Researcher: The target is a formyl transferase N-terminal domain-containing protein from Rhizobium sp. Root149, possibly just one domain of it.

Target sequence: MPDHIREQARYCIGYHPSLLPLHPGKIAVAEAIAAGDRVTGGTVYHLTDAMDGGPIAFQDWCFIGKGETPADLWRRALGPMGLELLLKTVDHLAAYGFIPAEEQERV

Starting nanobody: QVQLQESGGGLVQAGGSLRLSCAASGNTLSNYAVGWYRQAPGKEREFVAGILLTRTRYADSVKGRFTISRDNAKNTVYLQMNSLKPEDTAVYYCAATLVGSSDLYWGQGTQVTVSS

Here is the predicted structure of the unmutated complex.
Amino acid sequence: MPDHIREQARYCIGYHPSLLPLHPGKIAVAEAIAAGDRVTGGTVYHLTDAMDGGPIAFQDWCFIGKGETPADLWRRALGPMGLELLLKTVDHLAAYGFIPAEEQERV
Amino acid sequence: QVQLQESGGGLVQAGGSLRLSCAASGNTLSNYAVGWYRQAPGKEREFVAGILLTRTRYADSVKGRFTISRDNAKNTVYLQMNSLKPEDTAVYYCAATLVGSSDLYWGQGTQVTVSS
Repeated sequence: MPDHIREQARYCIGYHPSLLPLHPGKIAVAEAIAAGDRVTGGTVYHLTDAMDGGPIAFQDWCFIGKGETPADLWRRALGPMGLELLLKTVDHLAAYGFIPAEEQERV
Repeated sequence: QVQLQESGGGLVQAGGSLRLSCAASGNTLSNYAVGWYRQAPGKEREFVAGILLTRTRYADSVKGRFTISRDNAKNTVYLQMNSLKPEDTAVYYCAATLVGSSDLYWGQGTQVTVSS
């Protein structure tokens, strides 16, 4: 999405199933498991030109289960977490008139 | 390396309260994700509650009844368990890990028994 389009729409948000800035990109859930991480999470963030690099609105976390597959982890935790965080984002905008934005730290 | 020691388990009547402690040695817990798990006889171990920095997470079965907290000065994480039910009877374990680490440290467990 071009930058001038995003500015005109006021807010463009997405959900990424990792503790951004950790594990950006298409295979974040599988990548966290393959790295041996014991915790992961989900991030609602502002879309920018940088893939998965925009400011963070809301974030939550969970433990990764022993032997858990990416599909199981998504179904058990990361999918439902995304819905909860997106609803929180909409509720925050309705209540306060803005969506929080915290710049991601370099990794 | 961190070593974890749970305490505070015991026998309690339904409706009662207990506070579990997970005390750490060998390293500070301030940057660890810390979780409480429980395992009843014949069942799989299940997540109960977790804390990372100021963010907490609870299993649906304990929301509103259990509270996890952290005291960095004592290097200890607590699980306050209120309105206890017989279904809460289990061995409770604490676990700790650093974000991005493959290391996961477990305590020995503490028995909680809730009589009806």

Where does the binder sit?

Modeller: Numbering sequentially along each chain, it covers the target's strand residues Val39, Asp60, Trp61 and Phe63, and loop residues Gly36 and Arg38. All structures and shifts in binding here are computed, and none is confirmed by measurement.

Researcher: In the binder's CDR2, Gly50 grazes target Trp61 and Leu52 rests against it. Does G50F with L52G improve binding?

Modeller: No, predicted binding is worse. The variant has no reliable pose, so contacts cannot say which change is responsible.

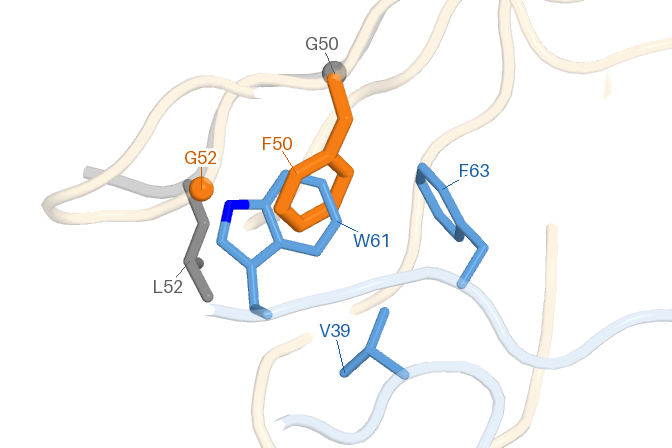
G50F and L52G near target Val39, Trp61 and Phe63, with old side chains gray, new ones orange and target residues blue. Here and below, any dashes link polar atoms that lie close in one sampled model; only those that persist from model to model count as bonds in the text.

Researcher: Binder Leu52 touches target Trp61, while CDR3's Ser102 meets target Gly36 and has a backbone hydrogen bond with Arg38. True or false: L52F with S102H binds less tightly than the running best.

Modeller: True, as predicted. No convincing pose emerges; either larger ring might crowd the interface.

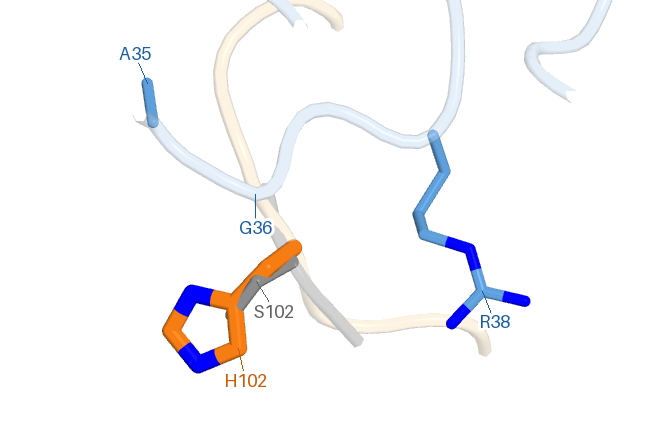
S102H near target Ala35, Gly36 and Arg38.

Researcher: Were the binder to carry G50I alone, replacing the glycine that skims target Trp61, how would it fare?

Modeller: Likely worse, and its placement is uncertain. Both variants with bulk at position 50 lose, which suggests little room there.

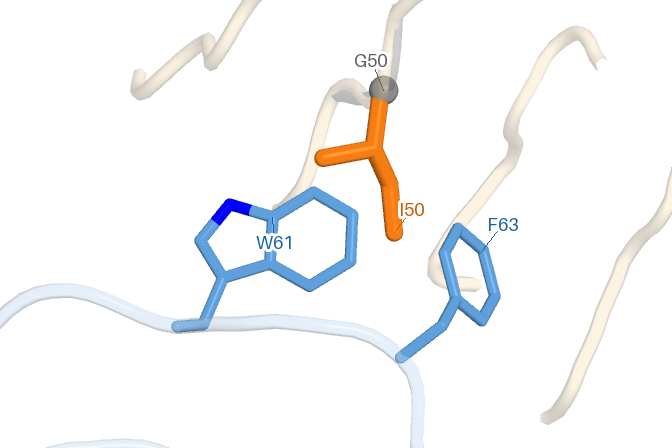
G50I beside target Trp61 and Phe63.

Researcher: CDR1's Ala33 lies against target Trp61 and Phe63. Say we make A33F. Gain, loss or no real change?

Modeller: A predicted gain, so this becomes the running best. Phe33 keeps both contacts and reaches target Val39, which binder Val99 releases. Binder Leu53 also meets target Gln59. The ring probably fills a hydrophobic patch that alanine only partly covers.

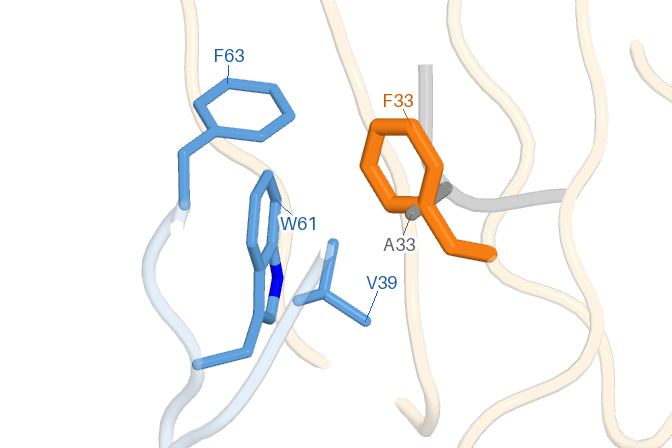
A33F among target Val39, Trp61 and Phe63.

Researcher: Binder Phe33 now touches target Val39, Trp61 and Phe63, and Ser102 still engages target Gly36 and Arg38. Where does F33Y with S102R land relative to the running best?

Modeller: Below it, in the prediction. Tyr33 keeps the same partners, while Arg102 trades the Arg38 bond for one to target Ala35's backbone. Binder Thr97 loses target Arg38, and binder Arg55 approaches the like-charged target Lys88. The added hydroxyl or the added charge could be the cost.

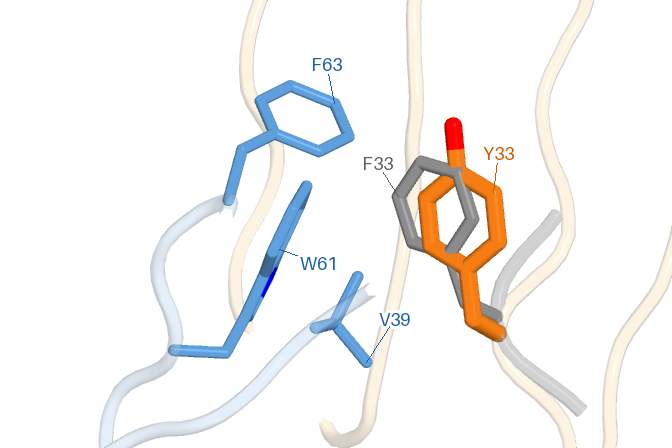
F33Y among target Val39, Trp61 and Phe63.

Researcher: CDR2's Arg57 forms a salt bridge with target Asp60, leans on Trp61 and hydrogen-bonds to its backbone. Does R57F improve binding?

Modeller: Yes, predicted binding rises greatly, and the change stays. Phe57 lies across target Gln59, Asp60 and Trp61, and the pose shifts. Binder Leu52 moves from target Trp61 to Leu19, framework Phe47 moves from target Phe63 to Trp61, and Phe33 lets go of Phe63. An exposed salt bridge competes with water, so a flat nonpolar face and a new seating may be worth more.

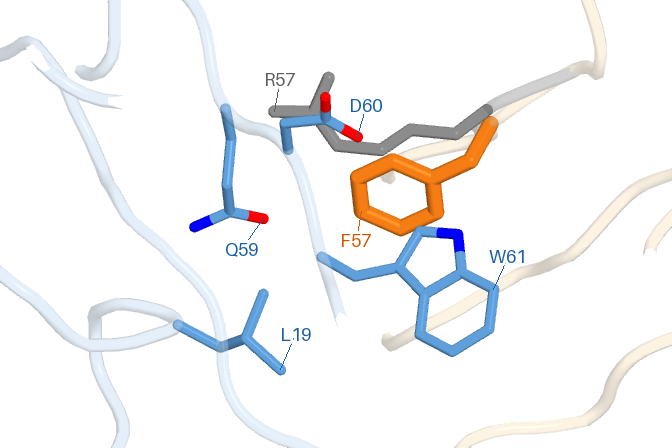
R57F with target Leu19, Gln59, Asp60 and Trp61.

Researcher: In CDR3, Val99 now contacts target Leu22, and Ser101 brushes the target's Ala35 to Arg38 stretch. True or false: V99S with S101T binds less tightly.

Modeller: True, it is predicted to bind far less tightly, with no dependable pose. Losing a nonpolar partner for Leu22 could matter, as could threonine's branching in the loop.

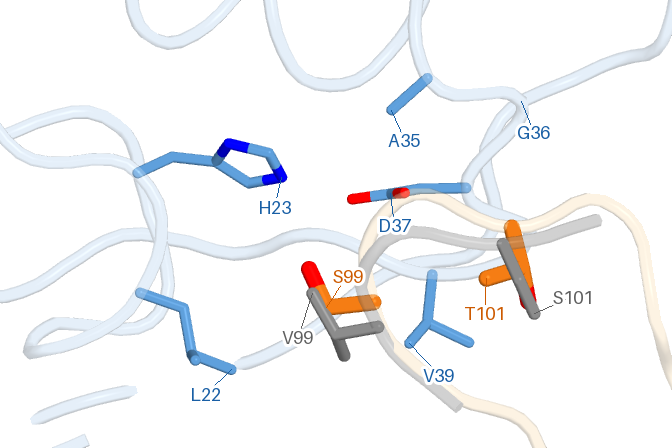
V99S and S101T near target Leu22, His23, Ala35, Gly36, Asp37 and Val39.

Researcher: How would the binder fare with V99P alone, replacing that same valine against target Leu22?

Modeller: Likely far worse. Pro99 holds no stable contact, and binder Leu53 loses target Val107. Proline may bend the loop unfavorably, and both variants lacking Val99 are consistent with its Leu22 contact being useful.

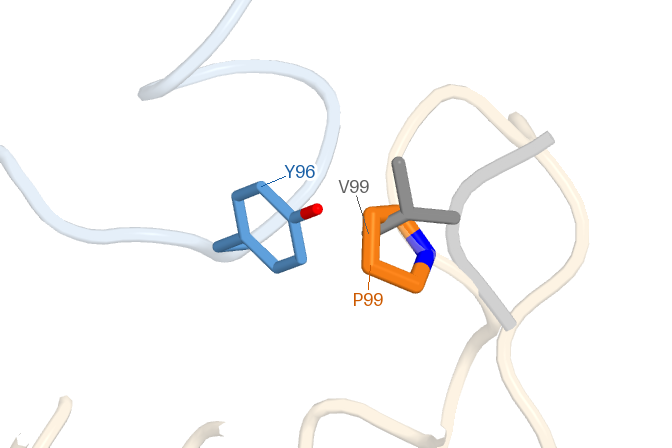
V99P shown with target Tyr96.

Researcher: CDR1's Ser30 has no lasting contact, and CDR2's Leu53 touches target Pro21, Glu105 and Val107. Say we make S30R and L53Y. Gain, loss or no real change?

Modeller: A computed gain, and both carry forward. Arg30 only grazes target Arg106, while Tyr53 keeps Pro21 and Glu105 but drops Val107. Binder Ser101 gains a backbone hydrogen bond with target Asp37, and binder Thr54 loses Glu105. Aromatic rings often sit well on proline, but neither change can claim the gain alone.

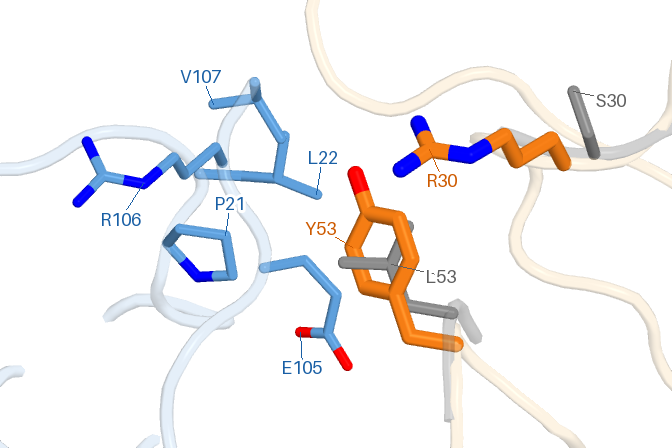
L53Y and S30R near target Pro21, Leu22, Glu105, Arg106 and Val107.

Researcher: Binder Gly100 and Ser101 each have a backbone hydrogen bond with target Asp37. Where does G100S with S101R land?

Modeller: Far below the running best, as modelled. Both bonds vanish, leaving glancing contacts. Binder Leu52 also loses target Leu22, and binder Thr97 loses target Arg38. The turn may need glycine's flexibility, or may lack room for arginine.

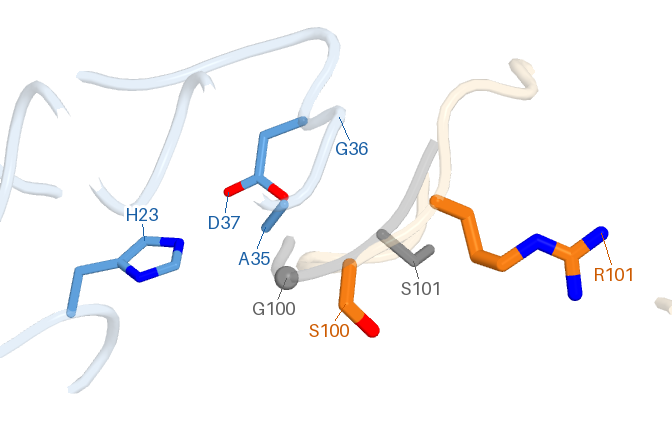
G100S and S101R near target His23, Ala35, Gly36 and Asp37.

Researcher: Binder Leu52 nestles against target Leu19 and Leu22, and CDR3's Leu104 against target Arg38. Does L52I with L104Y improve binding?

Modeller: No, predicted binding is far worse. Tyr104 still touches Arg38, but Ile52 loses Leu19 and only skims target Leu22 and Gln59. Isoleucine's earlier branch may spoil the fit, though the tyrosine could contribute too.

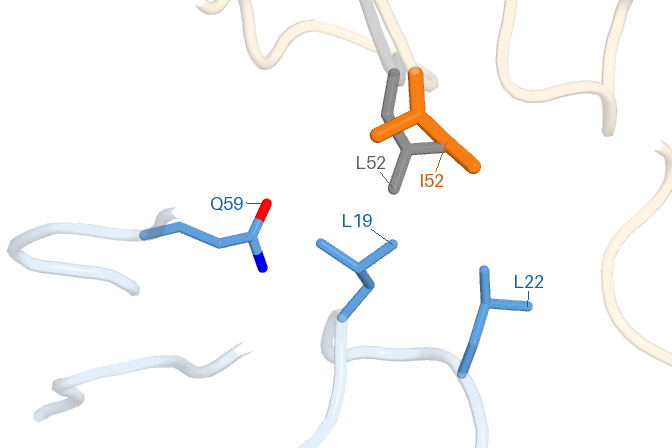
L52I beside target Leu19, Leu22 and Gln59.

Researcher: CDR2's Arg55 makes salt bridges with target Glu102 and Glu105, hydrogen-bonds to Gln59 and Leu20's backbone, and touches Ile56. True or false: R55M binds less tightly.

Modeller: True, and the predicted drop is large. Met55 merely rests on Gln59. Binder Leu52 loses both target leucines, and Tyr53 slips from target Pro21 to Val107. Methionine is long but lacks the charge and hydrogen-bond donors that seem to anchor this loop.

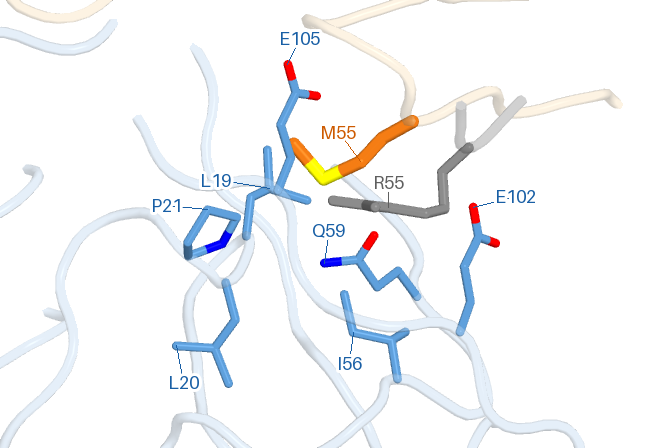
R55M among target Leu19, Leu20, Pro21, Ile56, Gln59, Glu102 and Glu105.

Researcher: Binder Ser102 sits on target Gly36, and Leu104 on target Arg38. How would S102I with L104W fare?

Modeller: Likely far worse, with no trustworthy pose. Every variant enlarging either position has lost, hinting at limited space, but each carries a second change.

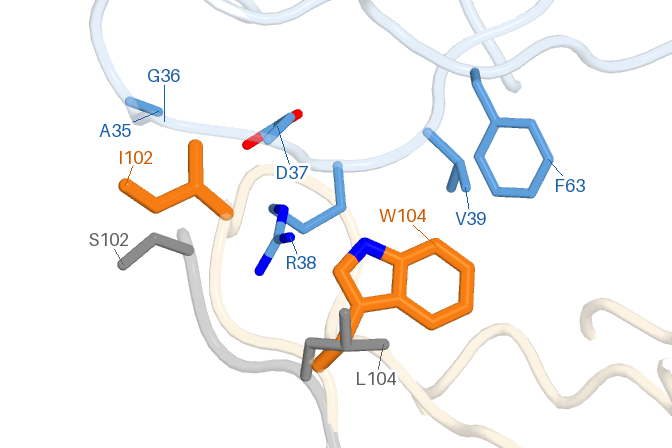
S102I and L104W near target Ala35, Gly36, Asp37, Arg38, Val39 and Phe63.

Researcher: Binder Phe57 covers target Gln59, Asp60 and Trp61. Say we restore arginine with F57R, now alongside Arg30 and Tyr53. Gain, loss or no real change?

Modeller: A large predicted loss. The Asp60 salt bridge and Trp61 backbone bond return, but the pose shifts. Binder Leu52 leaves target Leu22 for Trp61, and Tyr53 loses target Pro21. This supports the idea that phenylalanine favors a better seating for the whole of CDR2.

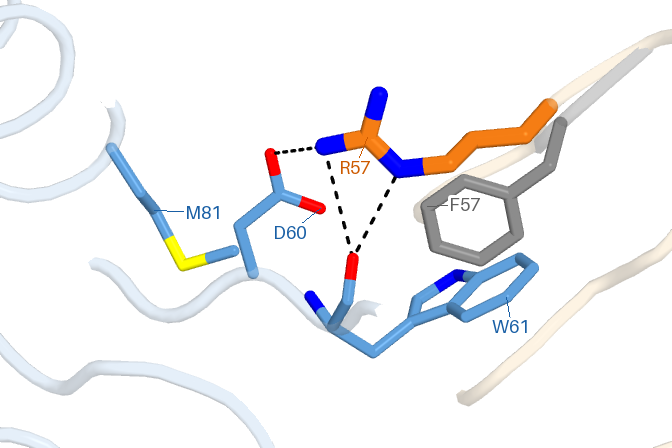
F57R with target Asp60, Trp61 and Met81.

Researcher: Binder Phe33 presses on target Val39 and Trp61. Where does going back with F33A land?

Modeller: Far below the running best in the prediction, without a settled pose. The ring apparently remains important in the shifted arrangement, where alanine would leave a gap.

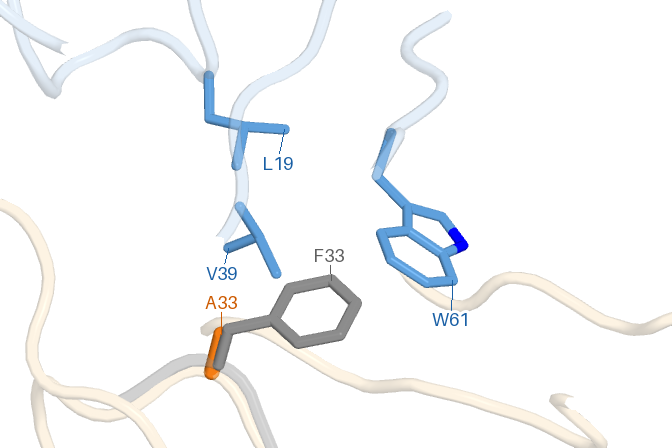
F33A near target Leu19, Val39 and Trp61.

Researcher: Back to binder Arg55, which ties together target Leu20, Ile56, Gln59, Glu102 and Glu105. Does R55H improve binding?

Modeller: No, predicted binding is worse. His55 touches Ile56 and Glu102 but loses the hydrogen bonds and salt bridges, probably because it is shorter and mostly neutral. Binder Arg30 forms a salt bridge with Glu105, which may partly compensate.

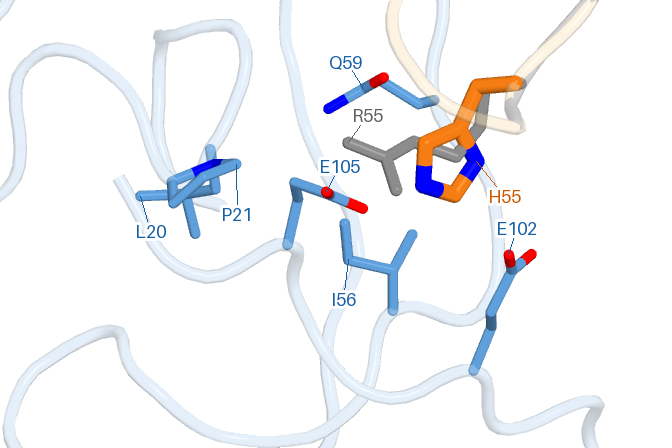
R55H among target Leu20, Pro21, Ile56, Gln59, Glu102 and Glu105.

Researcher: True or false: R55D, replacing the arginine paired with target Glu102 and Glu105, binds less tightly.

Modeller: True, far less tightly by prediction, and no credible pose appears. A short acidic side chain would lose those pairings and presumably repel both glutamates.

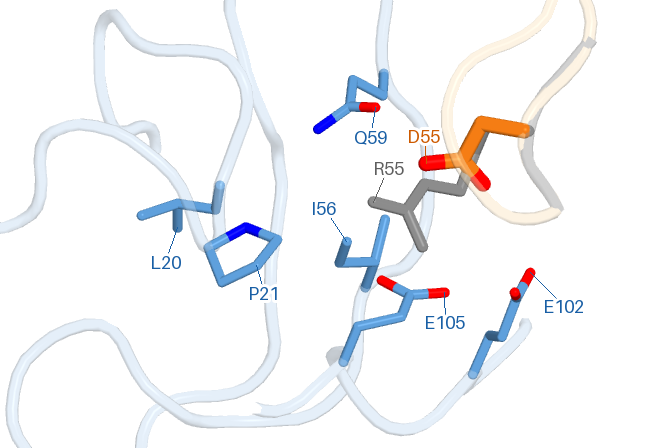
R55D among target Leu20, Pro21, Ile56, Gln59, Glu102 and Glu105.

Researcher: Binder Leu104 lies along target Arg38. How would L104A fare?

Modeller: Likely far worse. Ala104 makes no persistent contact, and the pose shifts. Leucine probably steadies CDR3 against the nonpolar stem of Arg38, which alanine is too short to reach.

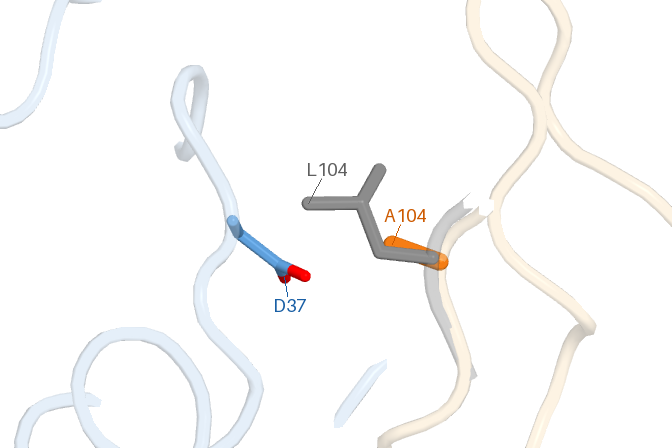
L104A shown with target Asp37.

Researcher: Which design is best overall?

Modeller: The one carrying S30R, A33F, L53Y and R57F. It is predicted to bind far better than the start, with a confidently modelled interface.

Final sequence: QVQLQESGGGLVQAGGSLRLSCAASGNTLRNYFVGWYRQAPGKEREFVAGILYTRTFYADSVKGRFTISRDNAKNTVYLQMNSLKPEDTAVYYCAATLVGSSDLYWGQGTQVTVSS

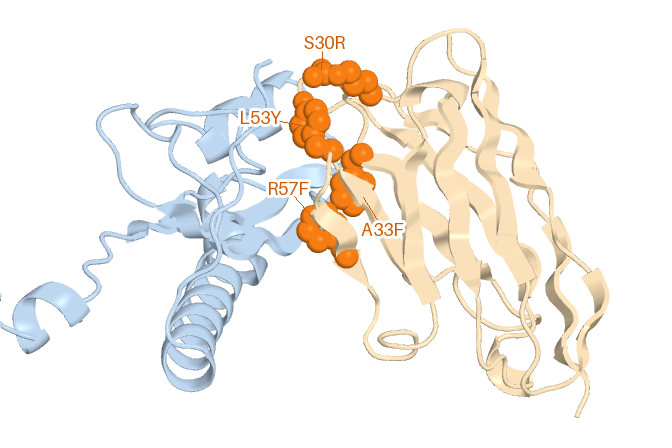
The final complex, with the target pale blue, the binder pale orange and side chains that differ from the start as orange spheres.

Researcher: What does this target want from a binder?

Modeller: The predictions favor aromatic cover of its strands: binder Phe33 on target Val39 and Trp61, and Phe57 across Gln59 to Trp61, supported by framework Tyr37 and Phe47. They favor a long, positive hydrogen-bond donor at binder position 55, where arginine engages target Glu102, Glu105, Gln59 and Leu20.

Medium nonpolar side chains suit the flanks, with binder Leu52 on target Leu19 and Leu22, Val99 on Leu22, and Leu104 on Arg38. Binder Tyr53 on target Pro21 is favored together with Arg30, and small Gly100 and Ser101 keep the backbone bonds with target Asp37.

They argue against bulk at binder position 50, proline at 99, alanine at 33 or 104, arginine at 57, and neutral or acidic replacements at 55. Enlarging positions 100 to 102 also looks unfavorable, though that evidence comes only from paired changes.